Tuning an antibody against a phage tail assembly protein

A methionine sits in a loop just past a leucine-rich helix, amid the mix of oily and acidic side chains that makes up this site. The target is a phage tail assembly protein from Bacillaceae, or possibly one domain of it, and the binder is an antibody Fv. Every structure and effect described here is a computed prediction, not a measurement.

Target: MIEVKLTKPIEIDGKKIEVIKLDLEGLTGADILEVERELRANRTQFNILSQETQLAIAARASGIIADELQKLHWSDFLDVTAQVQLFLLGMESEEQETSEKQQ

Starting design: VH: QVQLQQPGAELVKPGASVKLSCKASGYTSVFSLIHWVKQRPGRGLEWIGRIETHKGRTAYNEKFKSKATLQVDKPSSTAYMQLSSLTSEDSAVYYCARGDYDFLNPLAYWGQGTTLTVSS VL: QAVVTQESALTTSPGETVTLTCRSSTGAVVNDLNVNWVQEKPDHLFTGLIGGAGIRIPGVPARFSGSLIGDKAALTITGGQTEDEAIYFCALVIKGEWVFGGGTKLTVL

In silico complex, binder last:
């Protein structure tokens, strides 16, 4: 699980989101096929260099829909999509396990 | 035109620790990776690990997890690798390498290397 | 442990095309997303050449190209020059870790 602490929190359904949690290791082939279907419906293709692909994967890994993730500040958006790209390249960061409660 | 500056040499005693530096200059991206590589004569290259310059997230070669600790200091644009409990097996040239922002080119730009000699 | 294998040495002539290969002990190299090629010249001068997806590092001459040939990664130098005499390393990601090949010494006569 990779956690991205947001520089500028966003609000979703009245809740303040300060951290994006990406369960990339928990994704299944079904998740990837759904991403591919969504990209095809938008007349685009699965491409690991594409931020659209990376964002769709982040949405499934976080449980936050892509439209809400697009509200991220630019630097937080880049951090989220970078973590997906590293995962797709097999170069993901080690999960930093923390016992601390979310703040 | 990223340039990575490393000290040329370090001489240390067995059992000690050393902290090797890698200072980036020129173009620097908020989101980059610094990789560390070990070269011993006749033994090729070994990847030690990498660190994200933005938030210090790391990944390590399992062989080096108890030996190396990677850190970054954003204000000085300097990455560090600490090597602990030094033995003669740690005598090597240590390089830092950095890629572009898209992570496909993680080994694009290299420092000149630091020659570490562990000698009693 | 995973081993990445390269030719130990190759000889070519100016103007000729030479291909260096990079093989993984764990199986076929099925995509080039994590294939990187690096050049070492005398006095420990390392430079990147080819990154993932065959992308040439900015400033690298067009005569260098990366590809997949059969079950291996390949670096092709089209119209080699005397200055291309160097040691060439490939690097692959295997189980989340970068693994370097042993390097190919290219001699240009």
């Amino acid at each position: 699980m990779i956690e991205v602490k947001l520089t500028k929190p966003i609000e979703i359904d009245g809740k303040k989101i300060e951290v994006i949690k990406l369960d990339l290791e928990g994704l299944t082939g079904a998740d990837i096929l759904e991403v591919e279907r969504e990209l095809r419906a938008n007349r685009t293709q699965f491409n690991i260099l594409s931020q659209e692909t990376q964002l769709a994967i982040a949405a499934r890994a976080s449980g936050i829909i892509a439209d809400e993730l697009q509200k991220l500040h630019w630097s937080d958006f880049l951090d989220v999509t970078a973590q997906v790209q590293l995962f797709l390249l097999g170069m993901e960061s080690e999960e930093q396990e923390t016992s601390e409660k979310q703040q | 035109q990223v340039q990575l500056q490393q000290p040329g040499a370090e001489l240390v005693k067995p059992g000690a620790s050393v902290k090797l530096s890698c200072k980036a200059s020129g173009y620097t991206s908020v989101f980059s990776l610094i990789h560390w590589v070990k070269q011993r004569p006749g033994r090729g290259l070994e990847w030690i690990g990498r660190i994200e310059t933005h938030k210090g997230r790391t990944a390590y070669n399992e062989k080096f997890k108890s030996k190396a600790t990677l850190q970054v200091d954003k204000p000085s644009s300097t990455a560090y690798m600490q090597l602990s409990s030094l033995t003669s097996e740690d005598s090597a040239v240590y390089y830092c390498a950095r890629g572009d922002y898209d992570f496909l080119n993680p080994l694009a730009y290299w420092g000149q290397g630091t020659t570490l000699t562990v000698s009693s | 442990q995973a081993v990445v294998t390269q030719e130990s040495a190759l000889t070519t002539s100016p103007g000729e095309t030479v291909t260096l290969t990079c093989r993984s002990s764990t199986g076929a190299v099925v995509n080039d997303l994590n294939v990187n090629w690096v050049q070492e010249k005398p006095d420990h001068l390392f430079t990147g050449l080819i990154g993932g997806a065959g992308i040439r590092i900015p400033g690298v001459p067009a005569r260098f190209s990366g590809s997949l040939i059969g079950d291996k990664a390949a670096l092709t130098i089209t119209g080699g020059q005397t200055e291309d005499e160097a040691i060439y390393f490939c690097a692959l990601v295997i189980k989340g870790e970068w693994v370097f090949g042993g390097g190919t010494k290219l001699t240009v006569l």

Numbering runs sequentially along each chain. Binder residues are marked VH or VL, and unmarked residues belong to the target. Each variant is built on, and compared with, the best design so far.

1. What would you expect VH E52D and VH L107M together to do to binding? Result: they are predicted to weaken it. In CDR-H2, VH E52 hydrogen-bonds to Q83 and S93 despite lying near the like-charged D79. Aspartate holds neither bond, perhaps because it is too short. VH 107, in CDR-H3, has no steady target contact in either form, but the two effects cannot be separated.

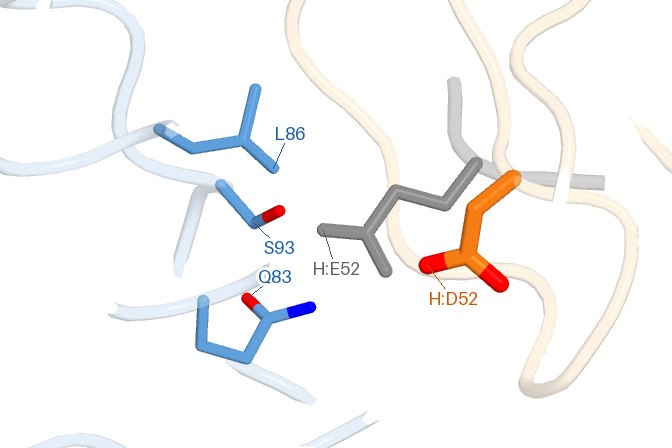
VH E52D near target Q83, L86 and S93, with the old side chain gray, the new one orange and the target's residues blue. In every panel, a dashed line is a polar contact in that particular model; some don't hold up in repeat predictions, and the text doesn't count them.

2. Is the VH F103N variant worth pursuing for binding? Result: no, it is predicted to bind far worse. VH F103, in CDR-H3, rests against A82, Q85 and L86 on the target helix. With asparagine, the complex cannot be modelled reliably. A small polar amide is probably a poor cover for this largely nonpolar patch.

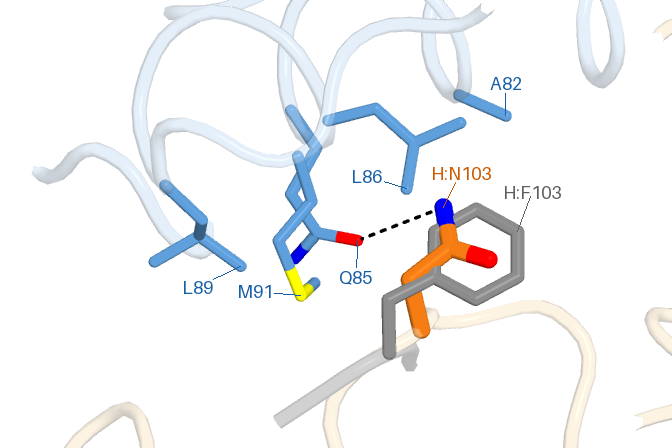
VH F103N with target A82, Q85, L86, L89 and M91.

3. How does VH V30T compare with the best design so far? Result: it probably matches it. Threonine keeps valine's branched shape and adds a hydroxyl, but neither residue steadily touches the target from this CDR-H1 position. The starting design stays.

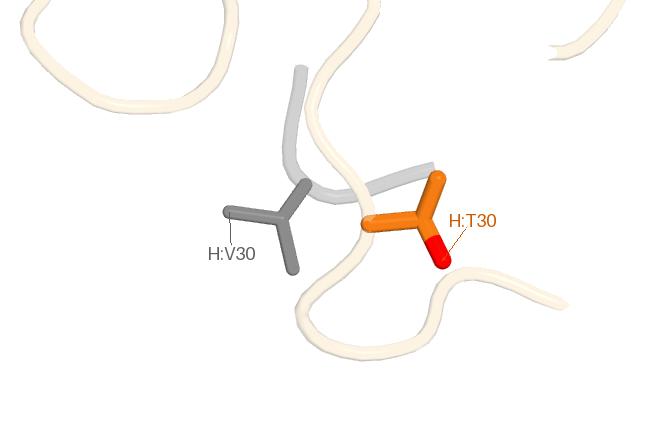
VH V30T, with no target residue near enough to draw.

4. Does VH F103L tighten or loosen the modelled complex? Result: neither, to any clear degree. Leucine covers A82, Q85 and L86 as phenylalanine does, while VH F31 moves from L78 and D79 to A82. Set beside the asparagine variant, this suggests that the position needs a sizeable hydrophobic group, though not necessarily a ring. Phenylalanine is retained.

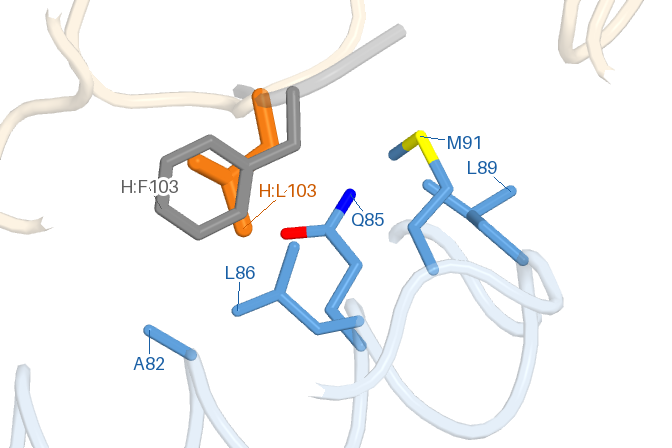
VH F103L beside target A82, Q85, L86, L89 and M91.

5. Gain, loss or no change from VH R50A? Result: a large predicted loss. From CDR-H2, VH R50 hydrogen-bonds to S93 and to the backbone of M91 and E92. Alanine's methyl group cannot make these bonds, and no dependable binding arrangement emerges. The arginine seems to pin the target loop in place.

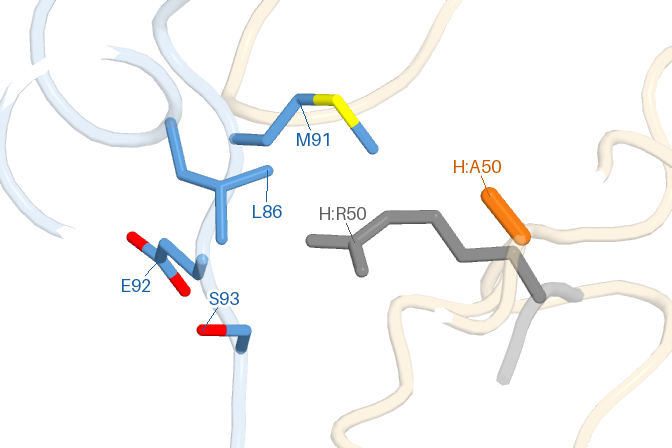
VH R50A with target L86, M91, E92 and S93.

6. What would you expect VH R50G to do to binding, if anything? Result: it is predicted to weaken it greatly. Glycine removes the side chain altogether, and again the antibody's placement is uncertain. Both small replacements point to a need for arginine's reach and hydrogen-bond donors.

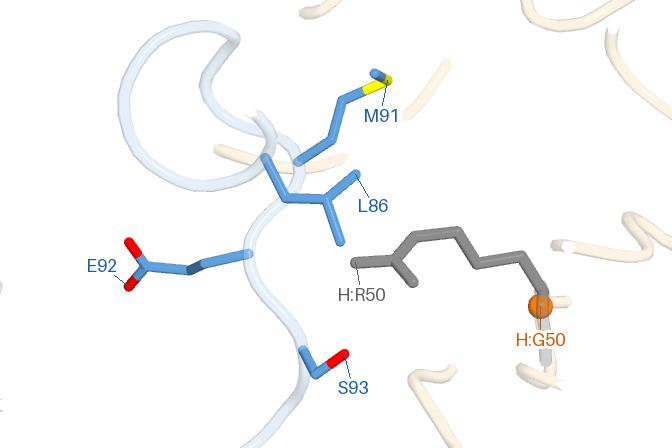
VH R50G laid onto the earlier design's pose, with target L86, M91, E92 and S93.

7. Is VH L104I worth pursuing for binding? Result: not for binding, which is predicted to stay about the same. VH L104, in CDR-H3, lies against L49 and L89. Isoleucine, equally oily but branched nearer the backbone, keeps only L49. The L89 contact appears dispensable here, and the substitution is not kept.

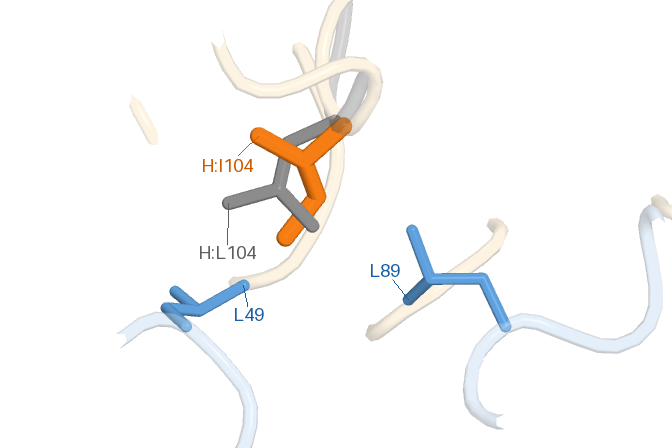
VH L104I next to target L49 and L89.

8. How does VH L104N with VL V93I compare with the best design so far? Result: it probably underperforms it. VH N104 touches L49 but not L89, and VL I93, in CDR-L3, meets M91 as valine does. VL N34 loses its hydrogen bond to the L89 backbone, and VH R57 leaves Q83. Since VH L104I gives up L89 harmlessly, asparagine's polarity is a likelier cause than that lost contact, although VL V93I may contribute.

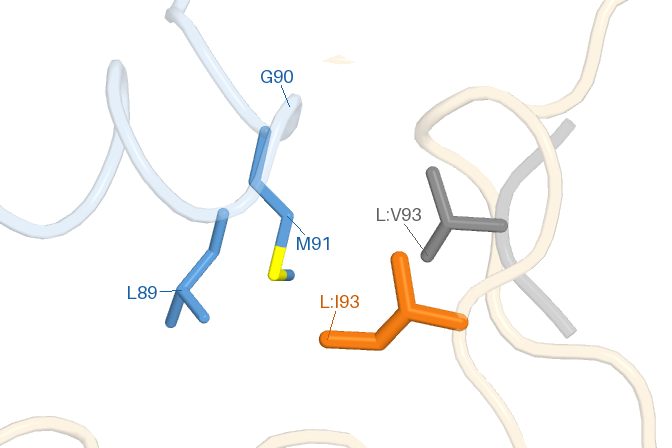
VL V93I with target L89, G90 and M91.

9. Does VL V93L tighten or loosen the modelled complex? Result: it tightens it. Valine touches only M91, whereas leucine also reaches G90. VH R50 loses its bond to the E92 backbone, yet the balance is favorable. Leucine branches farther from the backbone, which may let it lie more snugly along this loop. VL V93L is carried forward.

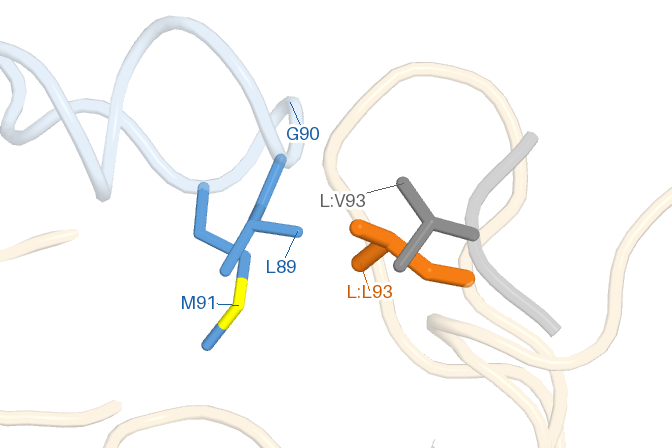
VL V93L against target L89, G90 and M91.

10. Gain, loss or no change from VH P106A plus VL A53L? Result: a predicted gain. In CDR-L2, the new leucine reaches L49, which alanine does not, while VH 106 in CDR-H3 has no steady contact either way. The antibody shifts: VH F31 gains L86, VH L104 gains Q85, VH R50 recovers the E92 backbone, and VH F103 leaves A82 and Q85. Added hydrophobic contact or a loop freed from proline could each help, so neither takes the credit alone. Both are carried forward.

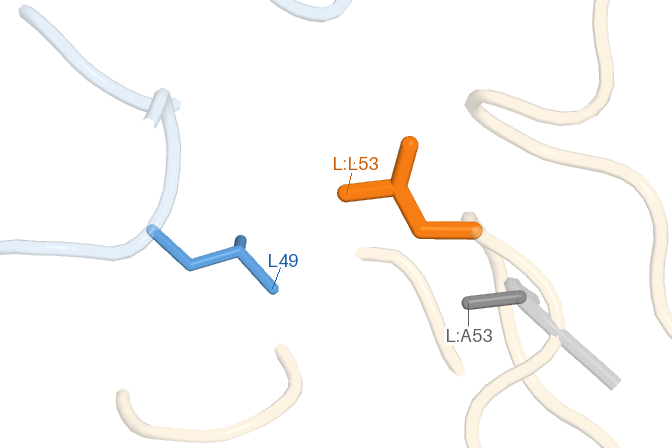
VL A53L and target L49.

11. What would you expect VH R57S to do to binding? Result: it is predicted to weaken it sharply. VH R57, in CDR-H2, forms a salt bridge with D79 and lies along Q83 and S93. Serine offers only a hydrogen bond to S93, and VH E52 loses its bonds to Q83 and S93. A new bond from VH H54 to D79 does not compensate. The arginine's charge may be what lets VH E52 sit so near D79.

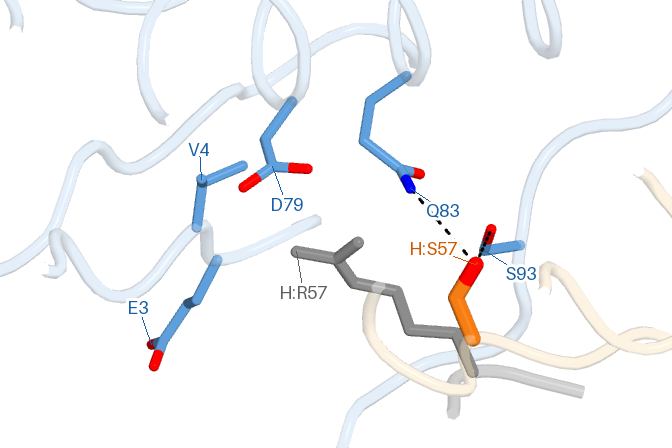
VH R57S with target E3, V4, D79, Q83 and S93.

12. Is the variant combining VH L33F and VL L93I worth pursuing? Result: no, it is expected to bind much worse. VH L33, in CDR-H1, only grazes L86 and M91, while phenylalanine presses against L86. VL I93 settles on M91, replacing leucine's now faint contacts with L89, G90 and M91. The antibody moves, VH R50 loses the M91 backbone, and VH F31 leaves D79 and L86. Closer local contact may disturb the wider fit, but either substitution could be responsible.

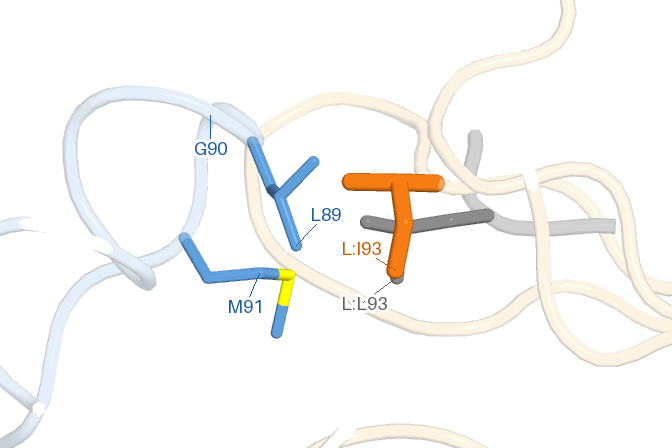
VL L93I beside target L89, G90 and M91.

13. How does VH Y101S compare with the best design so far? Result: it probably falls short of it. VH Y101, in CDR-H3, lies against Q51 and L78, whereas serine has no steady contact. VH F103 picks up L49 and the VH L104 backbone bonds to Q85, but VH F31 loses D79 and L86. Serine keeps a hydroxyl, so the ring's bulk and reach are probably what is missed. Tyrosine stays.

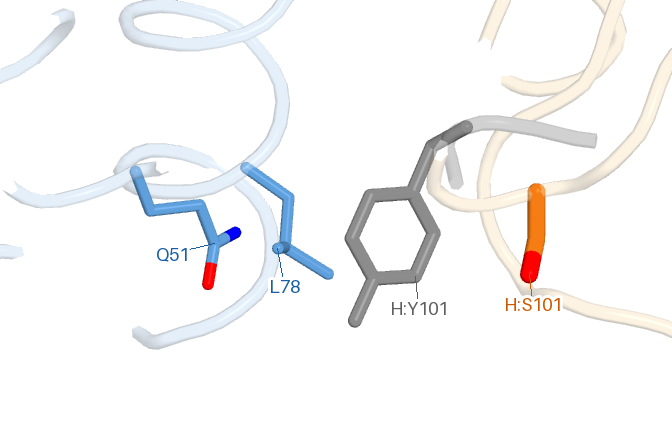
VH Y101S with target Q51 and L78.

14. Does VL I55P tighten or loosen the modelled complex? Result: it loosens it. VL I55, in CDR-L2, merely brushes L49, and proline loses even that. VL L33 gains I48, but VL N34 loses its bond to the L89 backbone. Proline's rigid ring may reshape the loop and unsettle its neighbors.

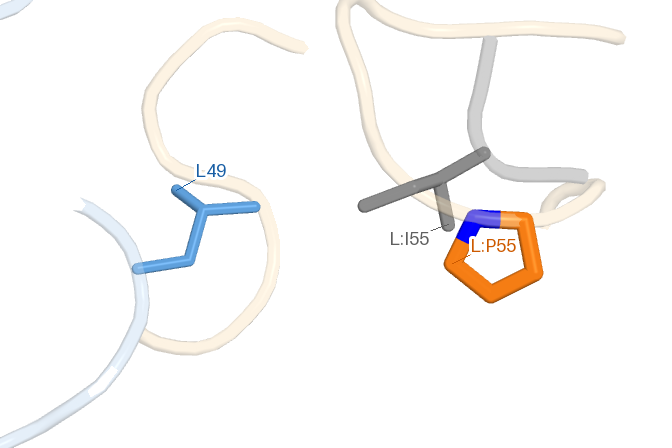
VL I55P near target L49.

15. Gain, loss or no change from VH G99S? Result: a predicted gain. Neither residue steadily touches the target from the base of CDR-H3. Farther along, VH F103 gains L49 and the VH L104 backbone bonds to Q85, while VH F31 loses D79 and L86. The same changes accompany the weaker VH Y101S, so they do not explain the gain by themselves. Serine may steady the loop by being less flexible than glycine. VH G99S is carried forward.

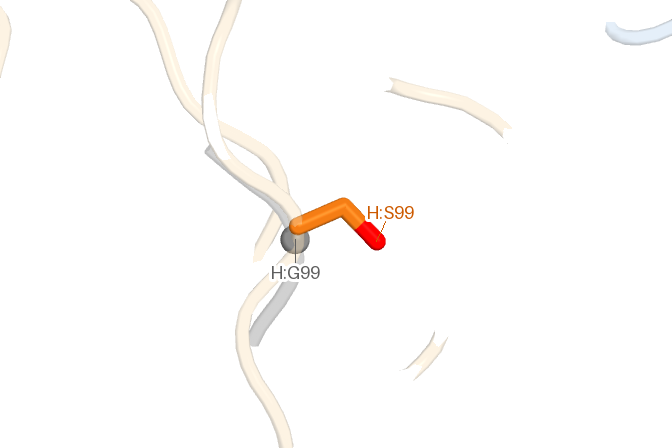
VH G99S, with no target residue within drawing distance.

16. What would you expect VH S29G to do to binding, if anything? Result: probably nothing. This CDR-H1 position has no steady target contact with or without its side chain. VL L93 gains contact with M91, to no clear benefit, and serine stays.

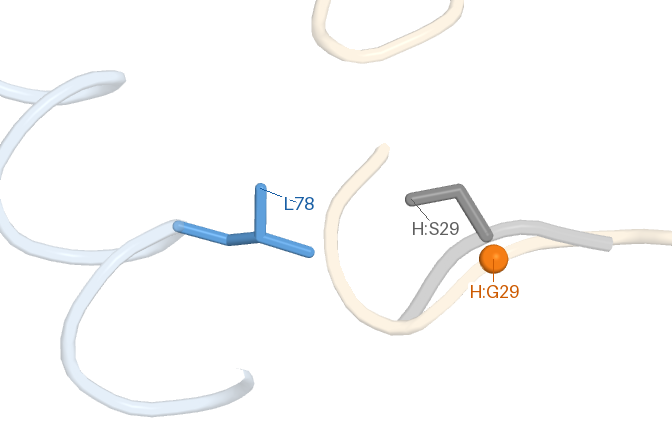
VH S29G and target L78.

17. Is VH E52P worth pursuing for binding? Result: no, it is predicted to bind far worse. Proline removes the negative charge near D79, but also the bonds to Q83 and S93. The antibody shifts and VH R57 loses its salt bridge to D79, which a new one between VH R50 and E92 does not offset. As with aspartate, the lost hydrogen bonds are a plausible cause, and proline may also distort CDR-H2.

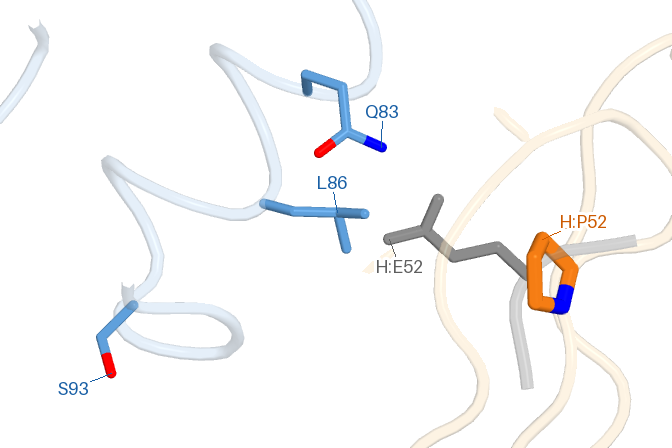
VH E52P with target Q83, L86 and S93.

18. How does VH N105G compare with the best design so far? Result: it probably matches it. VH N105, in CDR-H3, rests on L89, while glycine only skims L89 and M91. VH F103 gains L89 and VL L93 gains G90 and M91, perhaps making up the difference. The substitution is not kept.

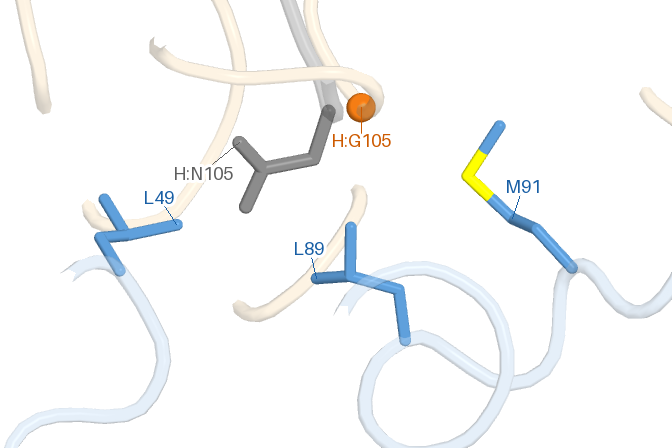
VH N105G with target L49, L89 and M91.

The best design overall comes from variant 15 and carries VH G99S, VH P106A, VL A53L and VL V93L. It is predicted to bind far better than the start, with a confidently modelled interface.

Final design: VH: QVQLQQPGAELVKPGASVKLSCKASGYTSVFSLIHWVKQRPGRGLEWIGRIETHKGRTAYNEKFKSKATLQVDKPSSTAYMQLSSLTSEDSAVYYCARSDYDFLNALAYWGQGTTLTVSS VL: QAVVTQESALTTSPGETVTLTCRSSTGAVVNDLNVNWVQEKPDHLFTGLIGGLGIRIPGVPARFSGSLIGDKAALTITGGQTEDEAIYFCALLIKGEWVFGGGTKLTVL

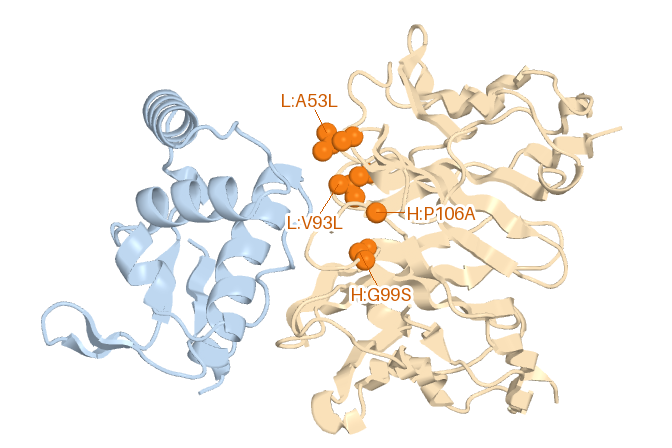
The whole final complex, with the target pale blue, the binder pale orange and side chains that differ from the start as orange spheres.

The predictions favor long polar side chains in CDR-H2: VH R50 for the loop from M91 to S93, VH E52 for Q83 and S93, and VH R57 for the charge of D79. VH K55 also pairs with D79, and VH K65 with E94, though neither is varied here.

Along the helix and at L49, they favor bulky, mostly hydrophobic residues. VH Y101 ends up covering L78 and A82 and hydrogen-bonding to Q51, Q54 and T81. VH 103 and VH 104 suit large nonpolar side chains, with leucine and isoleucine respectively tolerated in the starting design. Leucine is favored at VL 93, although its contact is not steady in the final model, and VL L53 meets L49 as part of a favorable pair with VH A106. Serine is preferred to glycine at VH 99, even without touching the target.

The predictions argue against shortening the CDR-H2 arginines or glutamate, placing small polar residues at VH 101 or VH 103, and introducing proline at VH 52 or VL 55.